The target is the SLH domain-containing protein from Tissierella pigra.

Target sequence: MKGEREMDKIKCMKKVIEVMLDGKEPKYLDFEEYIPETQDFAQLLYEMQENGYIKGFDFARAKGKPSIPFIDKDAKVTDLGIKFYKN

Starting nanobody, numbered sequentially like the target: QVQLVESGGGLVQAGGSLRLSCAASGSLASFDATGWYRQAPGKERELVAAIVNSDGSTYYADSVKGRFTISRDNAKNTVYLQMNSLKPEDTAVYYCAAPSLREGKDYWGQGTQVTVSS

Computed backbone of the complex, before any changes:
């Protein structure tokens, strides 16, 4: 069960990277079948930035959990993010 | 279609105060957060303060902590930025912004100028 959730999370992270590499902003509408709430999507983006896969988001942080990214037009996938995507 | 309109900017002496307002034409509840960015000439835009819709939590940039306070009035559908102990380096155009994570967009106001003279 944990392994299946981590595989689903990895697939979502790779889809976020794919969208950003296409020059598009990630949006929760494309993930609502897989991610139950907007806050979970925000947490995914926060963790991806903290792990160094993406950069350029500003987060409105709430009580130890990032709530909402402000999507900056300079948000980008890093070299580490590309490496993660290709694995 | 939602519009954000800033007001309250102006010229103020160092040490003074201003209160910025961001009024939304649609419900602020439809956004995930509301924040204030600022941009000085020749500089990149920076997030100064934000308030989270769901629980009222706030964020402040280190450069403004203790001097600026963000608040929300749900009845007026308005977010405020109280700016105290203003410094010349606070001079910038201040923008209200509200993300829609659902749509993958941020909505922006037109900006209001704040000028702090020495």
């Amino acid at each position: 069960m944990k392994g299946e959730r981590e595989m689903d999370k990895i697939k979502c992270m790779k889809k976020v990277i794919e969208v950003m590499l296409d020059g598009k902003e990630p949006k929760y509408l494309d993930f609502e079948e897989y991610i139950p709430e907007t806050q979970d999507f925000a947490q995914l983006l926060y963790e991806m930035q903290e792990n160094g896969y993406i950069k350029g988001f500003d987060f409105a942080r709430a009580k130890g959990k990032p709530s909402i990214p402000f999507i900056d037009k300079d948000a980008k996938v890093t070299d580490l993010g590309i490496k993660f995507y290709k694995n | 279609q939602v519009q954000l309109v800033e007001s309250g900017g102006g010229l103020v002496q160092a040490g003074g105060s201003l209160r910025l307002s961001c009024a939304a034409s649609g419900s602020l509840a439809s956004f995930d957060a509301t924040g204030w960015y600022r941009q000085a000439p020749g500089k990149e835009r920076e997030l100064v303060a934000a308030i989270v819709n769901s629980d009222g939590s706030t964020y402040y940039a280190d450069s403004v902590k203790g001097r600026f306070t963000i608040s929300r009035d749900n009845a007026k559908n308005t977010v405020y930025l109280q700016m105290n102990s203003l410094k010349p380096e606070d001079t910038a155009v201040y923008y209200c912004a509200a993300p829609s994570l659902r749509e993958g967009k941020d909505y922006w106001g037109q900006g209001t100028q704040v000028t702090v003279s020495s």

All structures and effects described here were predicted by computation and assessed at the binding interface, not measured.

The first round made the binder mutations A33->P and D55->P. A33, in CDR1, lay against target I68 and F70, while D55, in CDR2, had no lasting contact. Predicted binding was much weaker, and no reliable complex emerged. Proline restricts the backbone and removes its amide hydrogen, so either mutation may have distorted a loop.

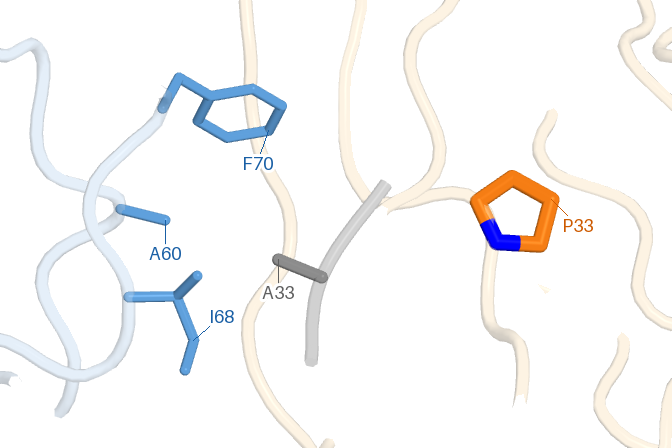
A33->P laid onto the earlier pose near target A60, I68 and F70, with old side chains gray, new ones orange and target residues blue. Dashes in these pictures mark polar contacts in a single prediction; the text follows the consensus of the predictions, so the two can differ.

Next came T58->V and D106->T. T58 grazed target R61, and D106, in CDR3, rested on target F70 and I71 while hydrogen bonding to the I71 backbone. This binder was predicted to outperform the starting design and became the baseline. T106 kept the hydrogen bond, V58 brushed target A62, and binder L47 gained contact with target F70. A neutral polar group may suit this hydrophobic patch better than a charge, though neither mutation was tested alone.

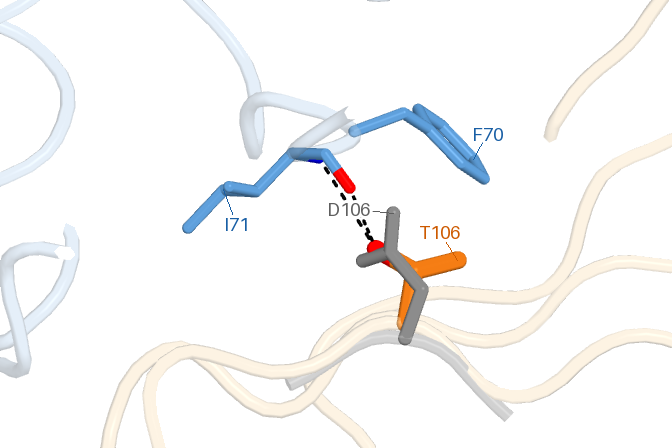
D106->T beside target F70 and I71.

S54->F and S57->L enlarged CDR2 serines that skimmed target Q39 and A62, respectively. The variant was predicted to be about as effective as the baseline and was not kept. L57 reached target A62 and K65, F54 stayed marginal, and binder L101 lost target F41. Extra bulk at the rim apparently offered little net benefit.

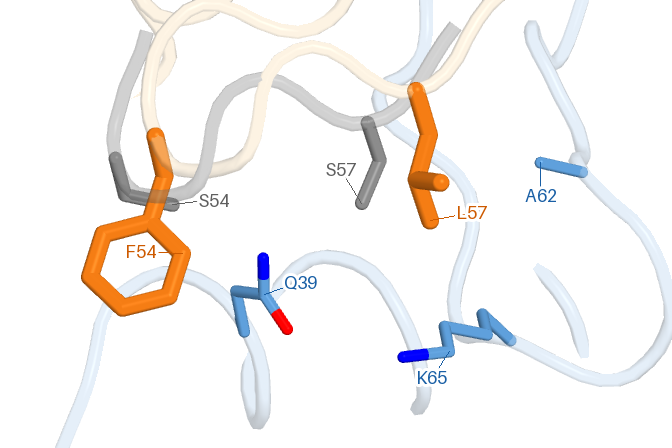
S57->L and S54->F with target Q39, A62 and K65.

The following round combined S57->A, L101->V, R102->E and G104->V. S57 grazed target A62, and G104 skimmed target E25, P26, K27 and I71. L101 sat against target T38, F41, A42 and P69, with a backbone hydrogen bond to Y28. R102 touched target L29 and formed a salt bridge with E32.

The modelled complex was less stable, so the baseline stood. V104 now met target P26 and F41, while V101 lost F41 and its bond to Y28, which E102 took over. The salt bridge vanished, and placing an acid near target E32 plausibly contributed to the decline.

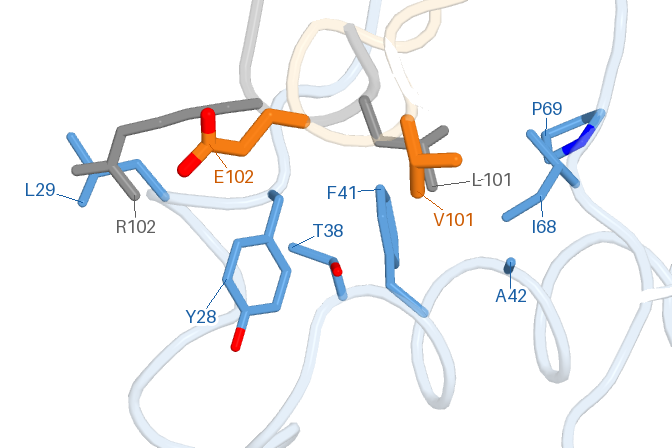
L101->V and R102->E with target Y28, L29, T38, F41, A42, I68 and P69.

L101->V was then paired with V52->I, at a CDR2 position that only brushed target I68. The pair left a much stronger predicted binder, the new baseline. I52 settled against target A60 and I68. V101 retained target T38, F41, P69 and the Y28 bond, and binder R102 added its own backbone bond to Y28. Isoleucine may have filled a gap while valine let CDR3 seat better. Evidently valine at 101 had not been enough by itself to explain the previous round's decline.

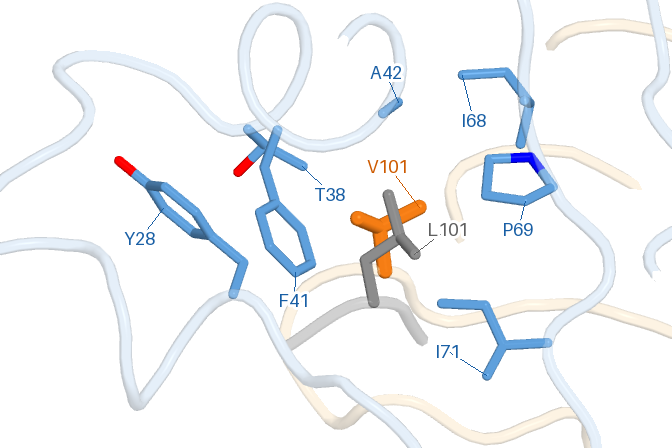
L101->V among target Y28, T38, F41, A42, I68, P69 and I71.

Y59->P and G104->P replaced a tyrosine resting on target A60 and the glycine skimming target E25 through K27 and I71. Predicted binding fell sharply, with no dependable pose, and both were dropped. Proline could have disrupted the strand at 59 or forbidden a turn that glycine allowed.

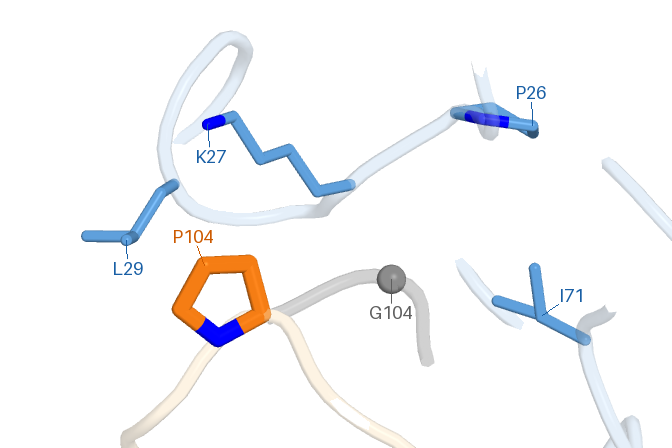
G104->P laid onto the earlier pose near target P26, K27, L29 and I71.

T34->D and D55->E altered residues in faint contact with target F70 and K65, respectively. The binder fell far short of the baseline in the prediction. D34 remained marginal, E55 brushed target Q39, K65 and P66, and binder L47 lost target D58. These small shifts do not explain so large a loss.

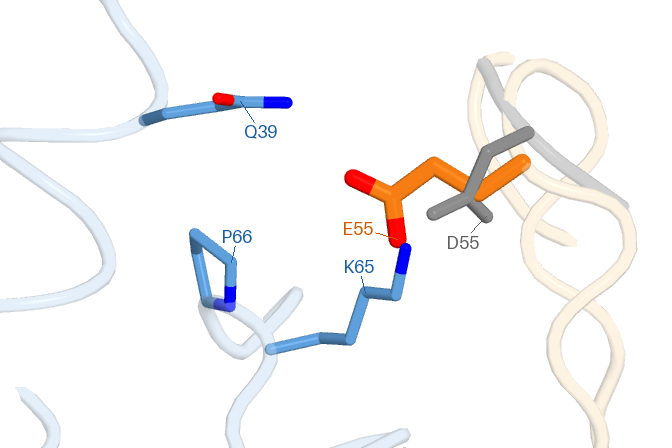
D55->E near target Q39, K65 and P66.

R102->S and K105->P came next. R102 lay on target L29 and made backbone bonds to Y28 and L29, while K105 grazed target I71. This variant was a much weaker predicted binder. S102 kept only the L29 bond, P105 brushed target E25, and binder T106 lost a hydrogen bond to the target I71 backbone. Packing gained elsewhere did not compensate, suggesting that these CDR3 anchors mattered more.

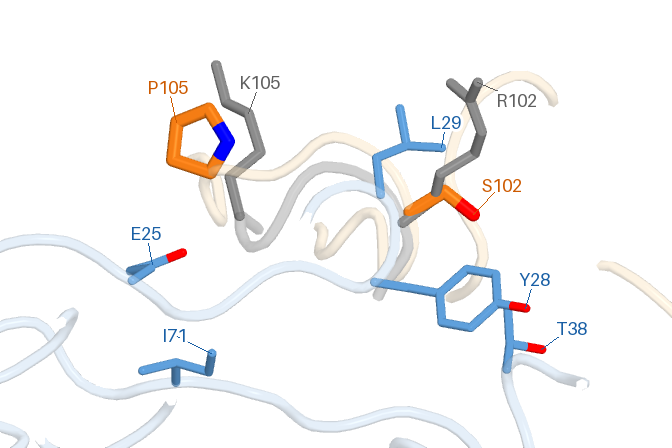
R102->S and K105->P with target E25, Y28, L29, T38 and I71.

Another round brought together T34->M, P99->G, R102->D and T106->V. T34 grazed target F70 and P99 rested on it, while R102 held target Y28 and L29 and T106 bonded to I71. The complex was predicted to be far less stable and had no reliable arrangement. A looser loop, an acid near target E32 or the missing threonine hydroxyl could each have contributed.

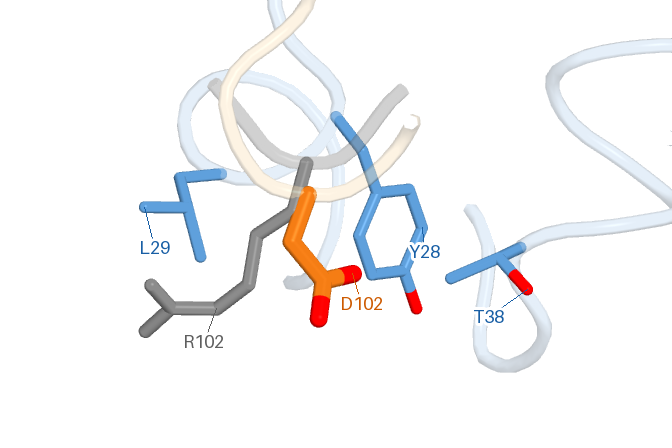
R102->D near target Y28, L29 and T38.

G104->A and T106->V changed the glycine beside target E25 through K27 and the threonine bonded to the target I71 backbone. They left a much weaker predicted binder, without a credible pose. Valine resembles threonine in shape but cannot hydrogen bond through its side chain, and even alanine might strain a glycine turn.

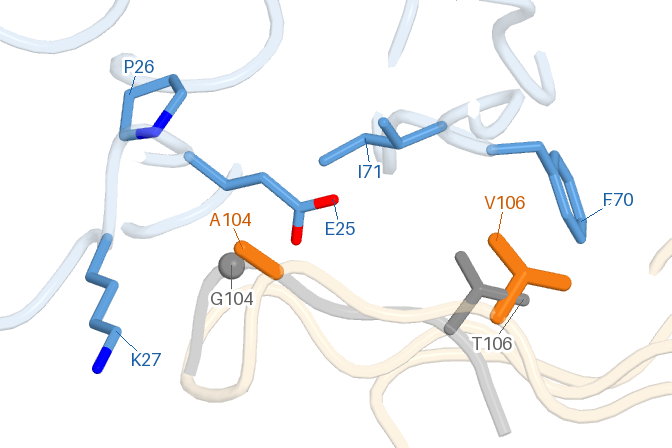
G104->A and T106->V with target E25, P26, K27, F70 and I71.

G35->M and A50->V enlarged residues around target F70, which G35 brushed and A50 lay against. Predicted binding was far weaker, and the binder found no settled position. Their small size probably left room for the target's ring.

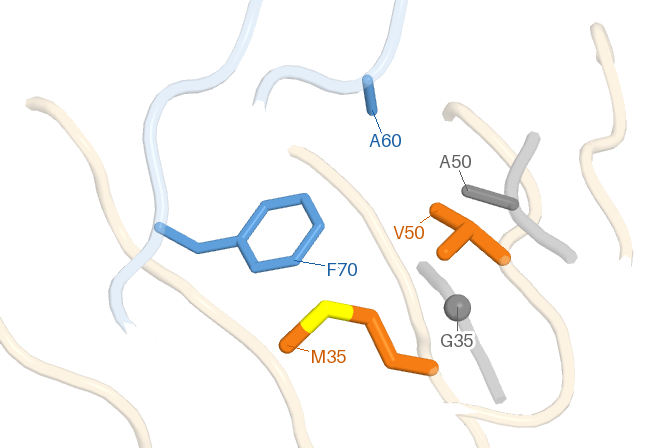
A50->V and G35->M near target A60 and F70.

D55->E, Y59->F, A97->I and V101->A followed. D55 grazed target K65, Y59 touched A60, A97 touched F70, and V101 sat against T38, F41 and P69 while bonding to Y28. The binder was predicted to underperform the baseline badly, with no trustworthy complex. Isoleucine may have crowded target F70, or alanine may have underfilled the site around 101.

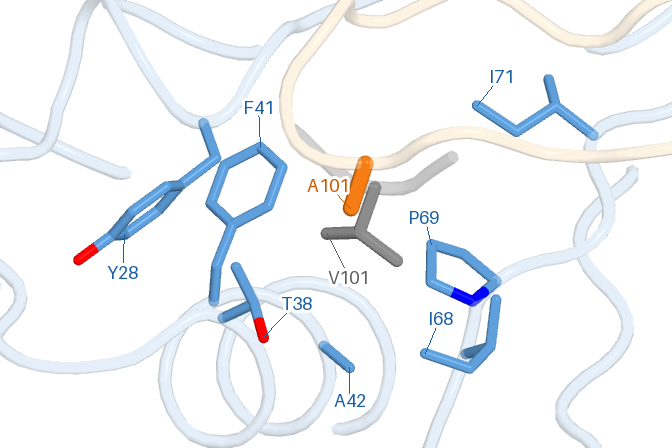
V101->A among target Y28, T38, F41, A42, I68, P69 and I71.

The next set was A29->L, Y59->D, P99->A and E103->T. A29 had no steady partner, Y59 lay on target A60, P99 on target F70, and E103 skimmed target K27. The variant was a stronger predicted binder and became the baseline.

D59 formed a salt bridge with target R61 and a hydrogen bond to its backbone. A99 kept target F70, L29 stayed clear, and T103 remained marginal. Binder K105 gained a salt bridge to target E25, although binder L47 and A50 lost packing. The new charge pairs were a plausible source of the gain, but no mutation was isolated.

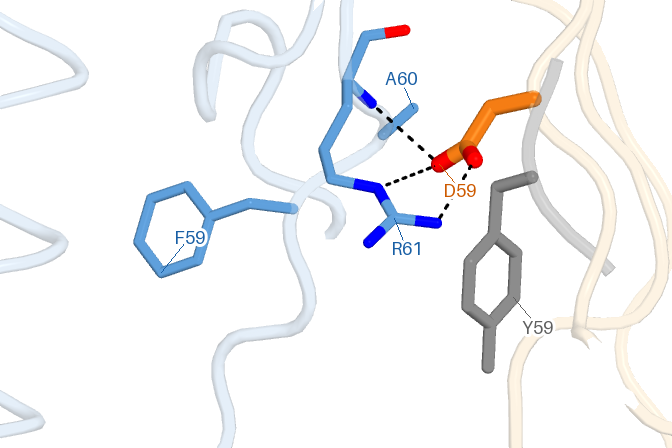
Y59->D beside target F59, A60 and R61.

R102->Y and T106->A replaced the arginine holding target Y28, L29 and E32 and the threonine holding target F70 and I71. The modelled complex was much less stable. Y102 lay against target Y28, L29 and T38 but lost the salt bridge and the Y28 bond. A106 only grazed target I71, and binder Y37 lost its hydrogen bond to target D58. Aromatic packing apparently could not replace these polar links.

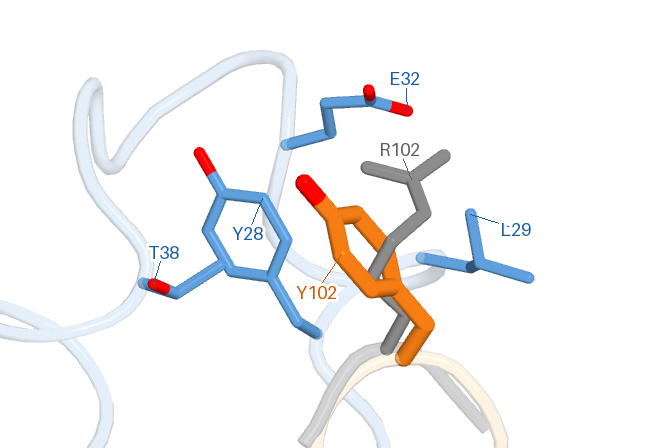
R102->Y with target Y28, L29, E32 and T38.

A33->R, G35->Q, D55->E and T106->E were tried together. A33 rested on target I68 and F70, G35 brushed F70, D55 skimmed A62 and K63, and T106 held F70 and I71. The result was a far weaker predicted binder with no convincing pose. Long polar side chains probably crowded the hydrophobic surface around target F70.

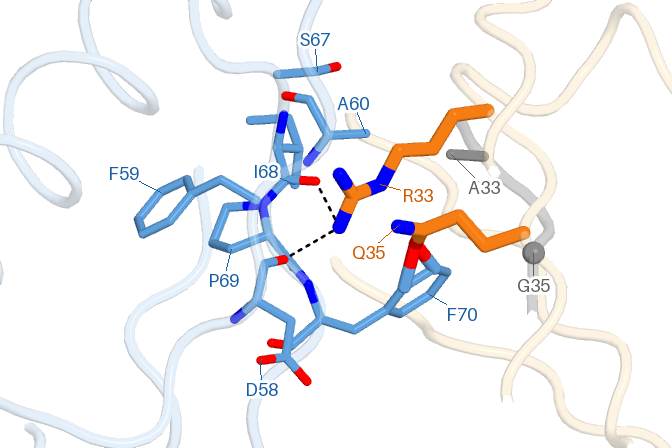
A33->R and G35->Q near target D58 through A60 and S67 through F70.

Then came S57->E, A98->F, V101->R and G104->F. S57, A98 and G104 lightly touched target A62, F70 and the E25 loop, respectively. V101 nestled against target T38, F41, I68 and P69 and bonded to Y28. Predicted binding was much weaker.

E57 bonded to the target K63 backbone, F98 stayed marginal, and F104 reached target Y28, F41, L45 and P69. However, R101 lost target F41, P69 and the Y28 bond, and binder R45 lost its salt bridge to target D72. F104 seemed to occupy part of valine's former site, perhaps shifting the whole binder.

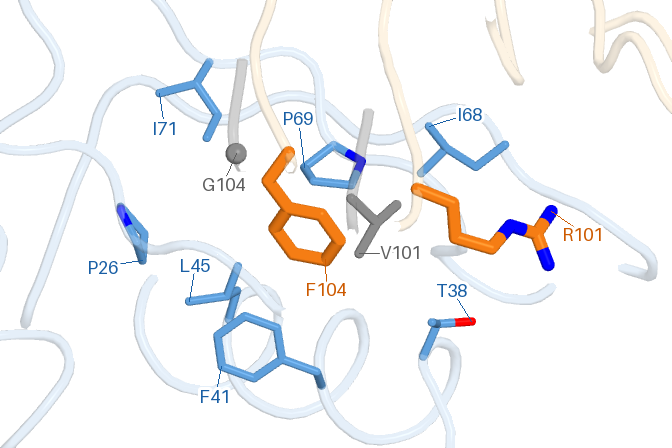
V101->R and G104->F with target P26, T38, F41, L45, I68, P69 and I71.

I52->M and S57->A changed an isoleucine touching target A60, R61, A62 and I68 and a serine grazing A62. The binder was predicted to perform about like the baseline, which was retained. M52 kept target A60 and A62, and A57 made no steady contact, suggesting some tolerance at both positions.

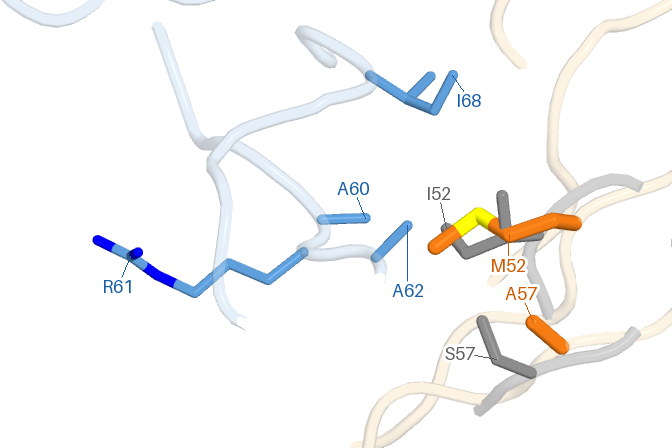
I52->M and S57->A with target A60, R61, A62 and I68.

The best design, predicted to bind far better than the start, carried A29->L, V52->I, T58->V, Y59->D, P99->A, L101->V, E103->T and D106->T.

Its sequence: QVQLVESGGGLVQAGGSLRLSCAASGSLLSFDATGWYRQAPGKERELVAAIINSDGSVDYADSVKGRFTISRDNAKNTVYLQMNSLKPEDTAVYYCAAASVRTGKTYWGQGTQVTVSS

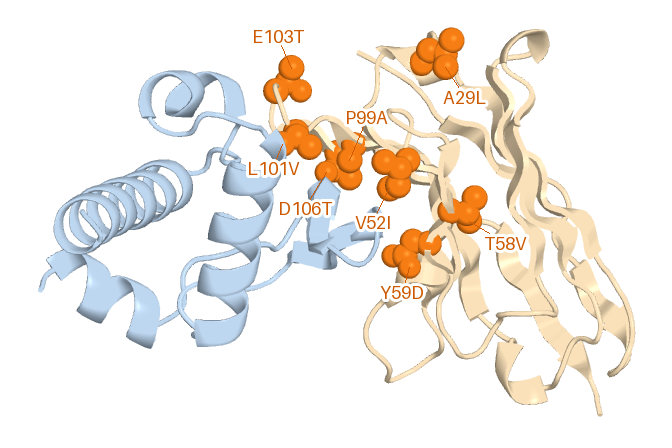
The whole final complex, with the target pale blue, the binder pale orange and side chains differing from the start as orange spheres.

The predictions favor a binder that surrounds target F70 with small residues at 33, 35, 50, 97 and 99, supported by framework Y37 and W108. They favor medium hydrophobic side chains at binder 52, against target A60 and A62, and at 101, against target T38, F41, I68 and P69. CDR3 was anchored by backbone bonds from 101 and 102 to target Y28 and L29, and by threonine at 106 bonding to target I71. Around this core, the preferred charge pairs were binder R102 with target E32, D59 with R61, K105 with E25 and R45 with D72.

The predictions argue against bulk or charge crowding target F70, new prolines in the loops, and replacing binder R102, G104 or T106. Because mutations always came in combinations, these preferences remain inferences about the individual positions.